# Designing a nanobody against riboflavin kinase

Target, riboflavin kinase from Dikarya: MTSRPSVVGPDAGPEAPYPLHMEGKVISGFGRGSKELGIPTANLPVDEAMTPWISDMASGVYFGYASLALPSEHPDAPSSASSNAAPQSGTEDALLSAEAPANPPFHIFPMVMSIGYNPFYKNEVRSAEVHVLHKFTADFYDVPMRLLILGFIREEKDYKSLEALIEDINFDCEVAKNSLAREAWAPEKGRVISGKDVGGHLDAQWLVRDA

Starting nanobody, numbered sequentially: AVQLQASGGGFVQPGGSLRLSCAASGFTVSDYDMGWFRQAPGKEREFVSAISDGSGSTYYADSVKGRFTISRDNSKNTVYLQMNSLRAEDTATYYCARMVGFNPVPYGSLARVAVWGQGTQVTVSS

Here is the predicted structure of the unmutated complex.
């Protein structure tokens, strides 16, 4: 029985080959399909033409940041909760309040993800499954997601029970949170992560870029 | 309570067809990855097929690909397995399963199963 480190990667920040970039669209997202894990998951379609590096990666658990282009009406998008908070409110009450501030199109969250193979295609098709470390209050559909992949936590392994798997996933999430809290792993000043302003030095522009 | 009720098994000749049904109660099937597994006498339970939450993407073990089709009817909260061109090696007890979505384990692992249904027997014999 071997304890794993609670922090991974150098304090000075991600090393080659990281950061790695990946993006796609989440058809239906958040944690309802993985309620036993208690946090949302999404499958990200893998297009190896757009992400050629993925064929060289070890199967296992990785960490970094995800960004989601949540619709403005989604309760977890900034200010949309206030505009949707009064189902009995008259239209005139809404007109009396100041217009909600503009929000960036992409919102940043910490994440863990697994990279593996789809077993039904003989190790020819890579798979990516993302666990966003945020508790969403509503479903979302057809949402663009971007991934900034910063490090490797552990290799894929088999388990004898769901309970054993859940224990390791929970620890993976803690490793990700601890690792990302370091200054060189937190986004530059002015970025908001899970609703919190952080002051680090990681270049996160790709996650929120216009294209 | 969460329940998965599998039915539709029986005796069939080689080359025949059967359709298995898995009626779910206590949860909505489209919210979860759902799957079929099977266990022949003296063997370990093995993965057969899965259908993903939301999109309904489907996956098949190599041994059944092209012969079996998994599907879902959300209005009946039911998952199906259409089994065509049946062979003697398909003889097994078939189990419906609710699966977890995050999978840092090999696909088809039993550790991905959160809830098992009751089995239904399929026997393929001439």
């Amino acid at each position: 029985m071997t304890s794993r480190p609670s922090v991974v990667g150098p304090d000075a920040g991600p090393e080659a080959p990281y950061p790695l970039h990946m993006e796609g669209k989440v058809i239906s997202g958040f944690g309802r399909g993985s309620k036993e894990l208690g946090i949302p998951t999404a499958n990200l379609p893998v297009d190896e033409a757009m992400t050629p590096w993925i064929s060289d990666m070890a199967s296992g658990v990785y960490f970094g940041y995800a960004s989601l282009a949540l619709p403005s009406e989604h309760p977890d998008a900034p200010s949309s909760a206030s505009s949707n908070a009064a189902p009995q409110s008259g239209t005139e009450d809404a007109l009396l309040s100041a217009e909600a501030p503009a929000n960036p199109p992409f919102h940043i969250f910490p994440m863990v993800m697994s990279i593996g193979y789809n077993p039904f295609y003989k190790n020819e098709v890579r798979s990516a499954e993302v666990h966003v470390l945020h508790k969403f209050t509503a479903d979302f559909y057809d949402v663009p997601m971007r991934l900034l992949i910063l490090g490797f936590i552990r290799e894929e392994k088999d388990y004898k029970s769901l309970e054993a798997l859940i224990e390791d996933i929970n620890f993976d999430c803690e490793v990700a949170k601890n690792s990302l809290a370091r200054e060189a792993w937190a986004p530059e000043k002015g970025r908001v992560i899970s609703g919190k302003d952080v002051g680090g030095h990681l270049d996160a522009q790709w996650l929120v870029r216009d294209a | 309570a969460v329940q998965l009720q599998a039915s539709g098994g029986g005796f069939v000749q080689p080359g025949g067809s059967l359709r298995l049904s898995c009626a779910a109660s206590g949860f909505t099937v489209s919210d979860y990855d759902m799957g079929w597994f099977r266990q022949a006498p003296g063997k370990e339970r093995e993965f057969v097929s899965a259908i993903s939450d939301g999109s309904g993407s489907t996956y098949y073990a190599d041994s059944v690909k092209g012969r079996f089709t998994i599907s879902r009817d959300n209005s009946k909260n039911t998952v199906y397995l259409q089994m065509n061109s049946l062979r003697a090696e398909d003889t097994a007890t078939y189990y419906c399963a609710r699966m977890v979505g995050f999978n840092p384990v090999p696909y088809g692992s039993l550790a991905r199963v959160a809830v098992w249904g009751q089995g239904t027997q399929v026997t393929v014999s001439s």

All structures and binding outcomes here are computed, and none comes from an experiment.

## Step 1

What happens when Val113→Leu + Ala114→Phe enlarges two side chains in the binder's CDR3 loop?

Prediction: The pair is predicted to diminish binding. Both original residues graze target Leu162, and Ala114 also brushes target Glu36. The variant has no reliable pose, so crowding at this edge is only a possible explanation.

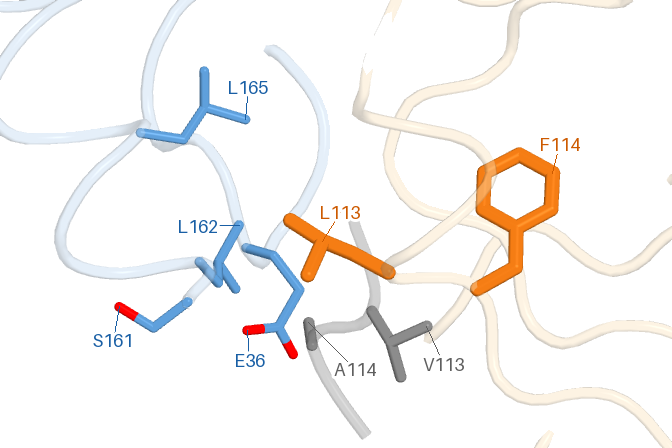
Val113→Leu + Ala114→Phe near target Glu36 and Leu162, with old side chains gray, new ones orange and target residues blue. The close-ups each come from a single predicted structure, whose polar contacts are dashed; some don't hold up in repeat predictions, and the text doesn't count them.

## Step 2

How does CDR3 respond to two glycines, Pro104→Gly + Arg112→Gly?

Prediction: Binding is expected to diminish. Binder Pro104 rests against target Ser114, while binder Arg112 has no steady partner. The variant cannot be placed with confidence. Two glycines may loosen the loop, but their effects cannot be separated.

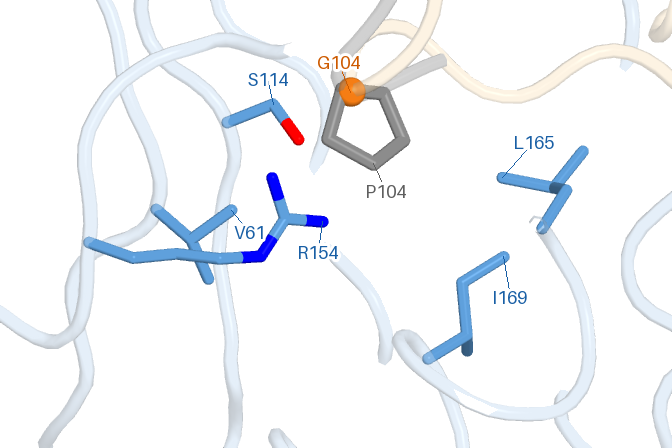
Pro104→Gly near target Val61, Ser114 and Arg154.

## Step 3

What about Ser55→Asp + Ala111→Ser, in CDR2 and CDR3?

Prediction: These mutations are predicted to diminish binding. Binder Ser55 makes no lasting contact, whereas Ala111 sits against target Tyr159. A hydroxyl may suit that aromatic surface less than a methyl does, though the added charge could also matter and no dependable pose emerges.

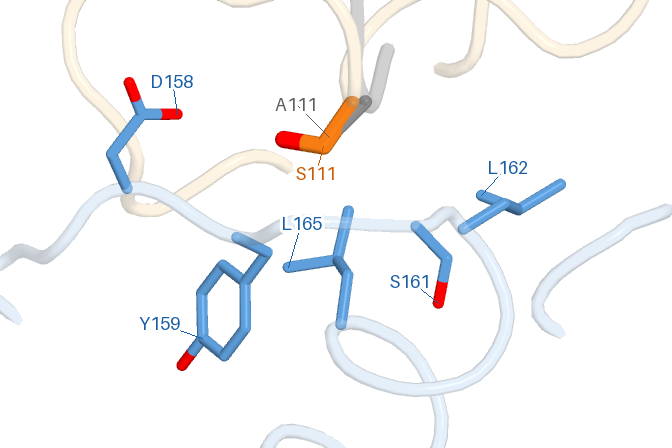
Ala111→Ser near target Tyr159, Leu162 and Leu165.

## Step 4

What does a more acidic CDR3, through Met99→Glu + Arg112→Asp, do?

Prediction: It diminishes computed binding. Neither original residue steadily touches the target, and the variant's placement is uncertain, so contacts offer no explanation. Repulsion from the site's several acidic residues is one possibility.

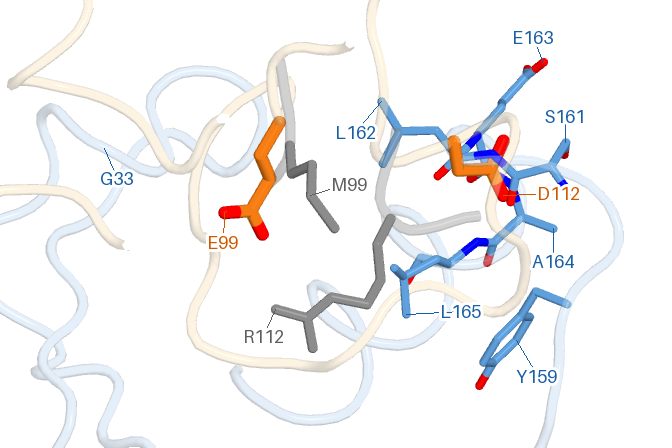
Met99→Glu + Arg112→Asp laid onto the parent's pose, near target Gly33, Tyr159 and Glu163.

## Step 5

How does Asp31→Thr + Val105→His, in CDR1 and CDR3, fare?

Prediction: Modelled binding diminishes. Binder Asp31 forms a salt bridge with target Arg32, and Val105 nestles against target Tyr159 and Leu165. Threonine lacks the charge, and histidine is larger and more polar than valine. Either could be responsible, and there is no trustworthy pose to inspect.

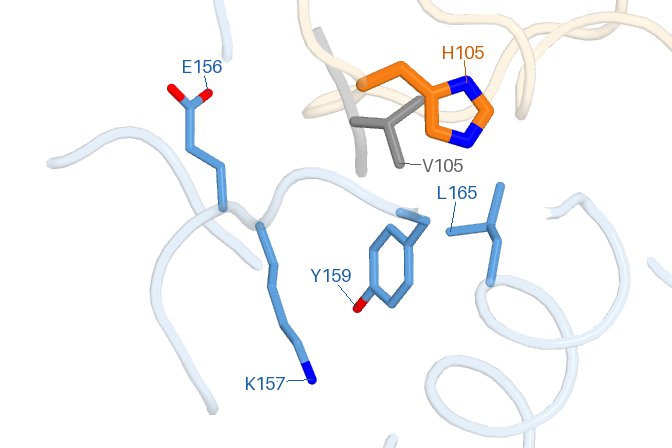
Val105→His near target Tyr159 and Leu165.

## Step 6

What follows when Asn103→Leu replaces a CDR3 amide with a hydrocarbon?

Prediction: This mutation is predicted to boost binding, and it enters the parent sequence. Asn103 hydrogen-bonds to target Ser114 and meets target Glu129 through packing and a backbone hydrogen bond. Leucine instead leans on target Leu165. Burying a nonpolar side chain apparently outweighs those polar contacts, which must compete with water.

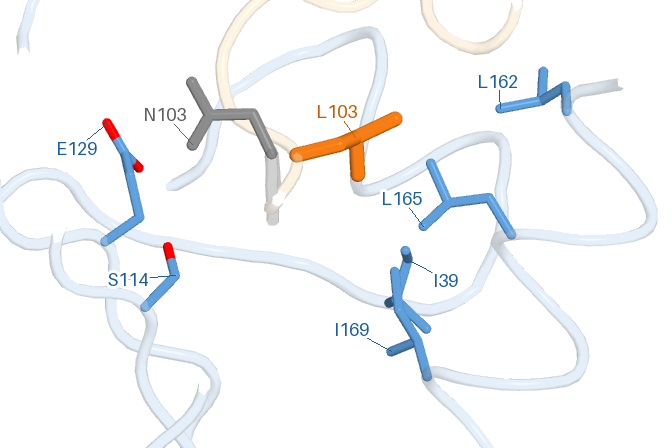
Asn103→Leu near target Ser114, Glu129 and Leu165.

## Step 7

What if Phe102→Leu + Val105→Ala shrinks two nearby CDR3 residues?

Prediction: Binding is predicted to diminish. Phe102, now against target Glu129, gives way to a leucine touching target Ile39, Leu165 and Ile169. Ala105 keeps target Leu165 but loses Tyr159, while binder Leu103 leaves Leu165 for target Ser127, Ala128 and Glu129. The lost hydrophobic packing may be the cost, but neither mutation is tested alone.

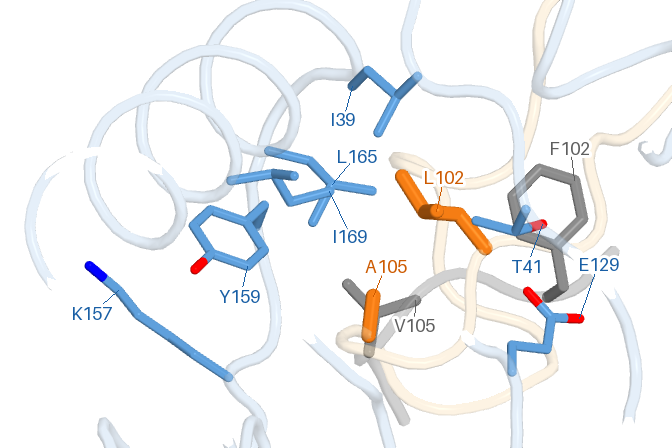
Phe102→Leu + Val105→Ala near target Ile39, Glu129, Tyr159 and Leu165.

## Step 8

What do two conservative CDR2 mutations, Asp53→Glu + Thr58→Ser, do?

Prediction: Together they boost computed binding, and both join the parent sequence. Neither acid at binder position 53 has a steady partner, and position 58 skims target Phe120 before and after. The contacts do not explain the gain.

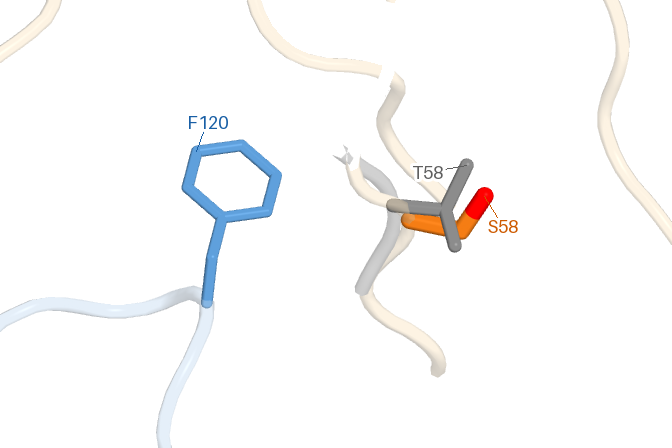
Thr58→Ser beside target Phe120.

## Step 9

How does Ser52→Leu + Tyr107→Leu, in CDR2 and CDR3, turn out?

Prediction: The pair is predicted to diminish binding sharply. Binder Ser52 lies against target Phe120, and Tyr107 covers target Pro119 and Phe120. No convincing pose remains. Leucine may be too bulky at 52, or a poor substitute for a flat ring at 107.

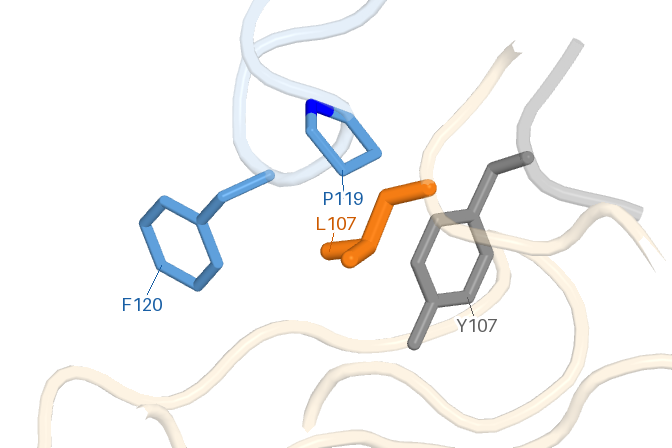
Tyr107→Leu beside target Pro119 and Phe120.

## Step 10

What does Pro104→Gly do by itself in CDR3?

Prediction: It is expected to diminish binding. Proline contacts target Val61, Ser114, Leu165 and Ile169. With glycine the pose shifts, and its backbone hydrogen-bonds to target Arg154 and the backbone of Lys157.

Binder Tyr60 and Lys65 replace Ser52 and Ser57 at target Phe120, binder Glu53 reaches target Gly31, and binder Phe102 leaves target Glu129. In this sequence, the new contacts seem not to repay the lost packing.

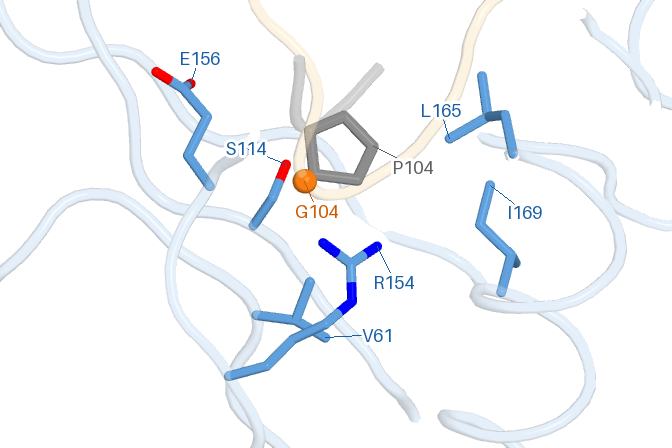
Pro104→Gly near target Val61, Ser114, Arg154 and Ile169.

## Step 11

And what of the other CDR3 proline, with Pro106→Ser?

Prediction: Modelled binding diminishes greatly. Proline presses against target Asp158, whereas serine only brushes target Glu156 and Asp158. Binder Phe102 gains contacts with target Thr41, Ser114 and Ile169, without rescuing the design. Because proline restricts the backbone, the loss may reflect loop shape as well as packing.

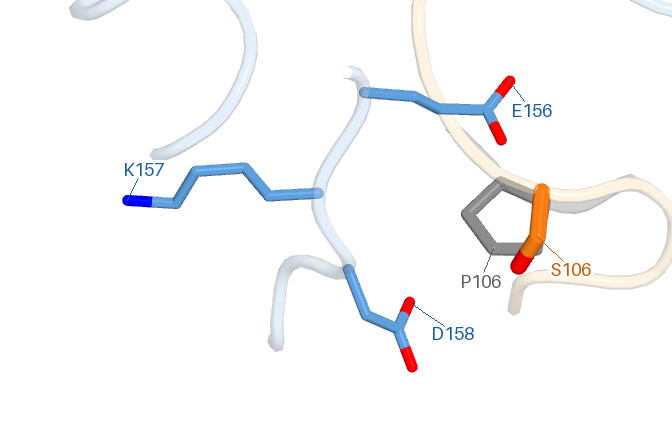
Pro106→Ser beside target Glu156, Lys157 and Asp158.

## Step 12

What comes of adding a CDR3 side chain through Gly108→Gln?

Prediction: Computed binding is essentially unchanged, and the parent sequence keeps glycine. Neither residue steadily engages the target. A new contact between binder Ala111 and target Ser161 brings no evident benefit.

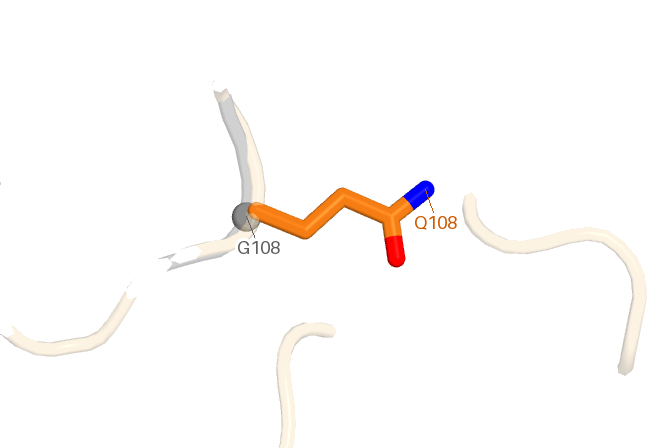
Gly108→Gln, with no target residue close enough to draw.

## Step 13

How does Leu110→Asp, also in CDR3, affect the design?

Prediction: It is predicted to diminish binding. Leucine lightly touches target Lys160, but aspartate finds no steady partner, despite that lysine's opposite charge. Binder Ala111 also loses target Leu165. An acid here may unsettle the loop or be costly to keep near the interface.

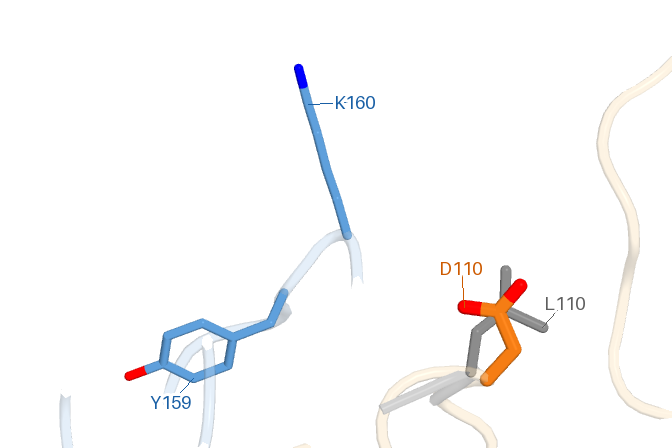
Leu110→Asp near target Tyr159 and Lys160.

## Step 14

What results from Ser58→Thr + Phe102→Leu + Pro104→Gly, across CDR2 and CDR3?

Prediction: The trio is predicted to boost binding and is carried forward. The restored Thr58 still grazes target Phe120. In a shifted pose, Leu102 trades phenylalanine's contact with target Glu129 for Ser34, Ile39, Leu165 and Ile169. Gly104 exchanges proline's packing for backbone hydrogen bonds to target Ser114, Arg154 and Lys157.

Binder Leu103 moves from target Leu165 to Val61 and Val112, and binder Glu53 hydrogen-bonds to the backbone of target Arg32. Binder Arg98 loses its salt bridge to target Glu36, and Pro106 leaves target Asp158.

Leu102 and Gly104 each appear in earlier variants with weaker predicted binding. Here the two leucines may cover the hydrophobic surface that proline vacates, although no single mutation can take the credit.

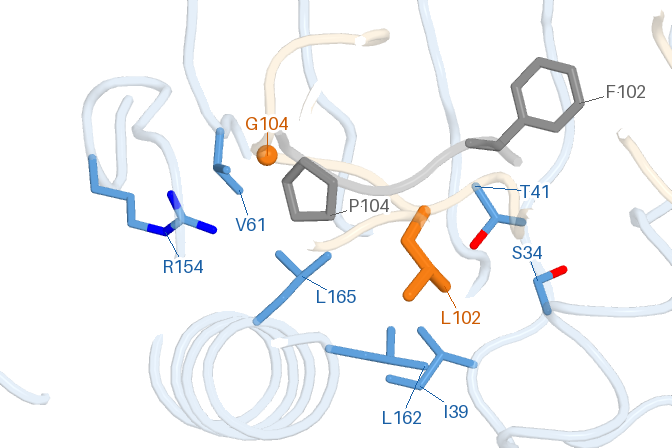
Phe102→Leu + Pro104→Gly near target Ile39, Val61, Arg154 and Leu165, with the old binder laid onto the new pose.

## Step 15

What happens with Met99→Arg + Leu110→Ala in CDR3?

Prediction: The pair boosts modelled binding, and both mutations are kept. Neither position holds a steady target contact before or after, and binder Ala111 loses target Leu165, so the contacts leave the gain unexplained. Added positive charge may suit this site's acidic residues.

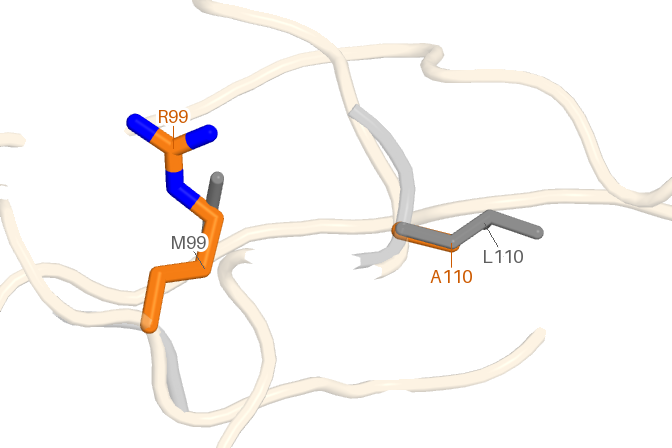
Met99→Arg + Leu110→Ala, with no target residue close enough to draw.

## The resulting design

The best design comes from step 15 and carries Asp53→Glu + Met99→Arg + Phe102→Leu + Asn103→Leu + Pro104→Gly + Leu110→Ala. It is predicted to bind far better than the starting nanobody, with a confidently modelled interface.

Final sequence: AVQLQASGGGFVQPGGSLRLSCAASGFTVSDYDMGWFRQAPGKEREFVSAISEGSGSTYYADSVKGRFTISRDNSKNTVYLQMNSLRAEDTATYYCARRVGLLGVPYGSAARVAVWGQGTQVTVSS

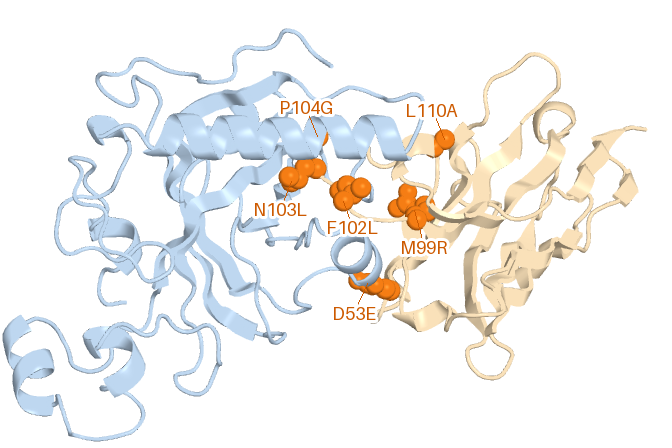
The whole final complex, with the target pale blue, the binder pale orange and side chains that differ from the start as orange spheres.

## What this target wants from a binder

The predictions favor a hydrophobic CDR3 core. Binder Leu102 meets target Ile39, Leu165 and Ile169, Leu103 meets target Val112, His131 and Ile169, and Val105 and Ala111 share target Tyr159. Only leucine at 103 shows a benefit in isolation. Glycine at 104 offers backbone hydrogen bonds to target Arg154 and Lys157, but is favored only when introduced with Leu102 and Thr58.

Around that core, the predictions favor keeping proline at 106, and the combination of small Ser52 and aromatic Tyr107 near target Pro119 and Phe120, where binder Tyr59 also rests. In the final model, binder Asp31, Arg98 and Arg112 form salt bridges with target Arg32, Glu36 and Glu129 respectively, though none is tested alone.

The predictions weigh most heavily against serine at 106 and paired leucines at 52 and 107. They also disfavor the added CDR3 acids tried here, and enlarging binder positions 113 and 114 together.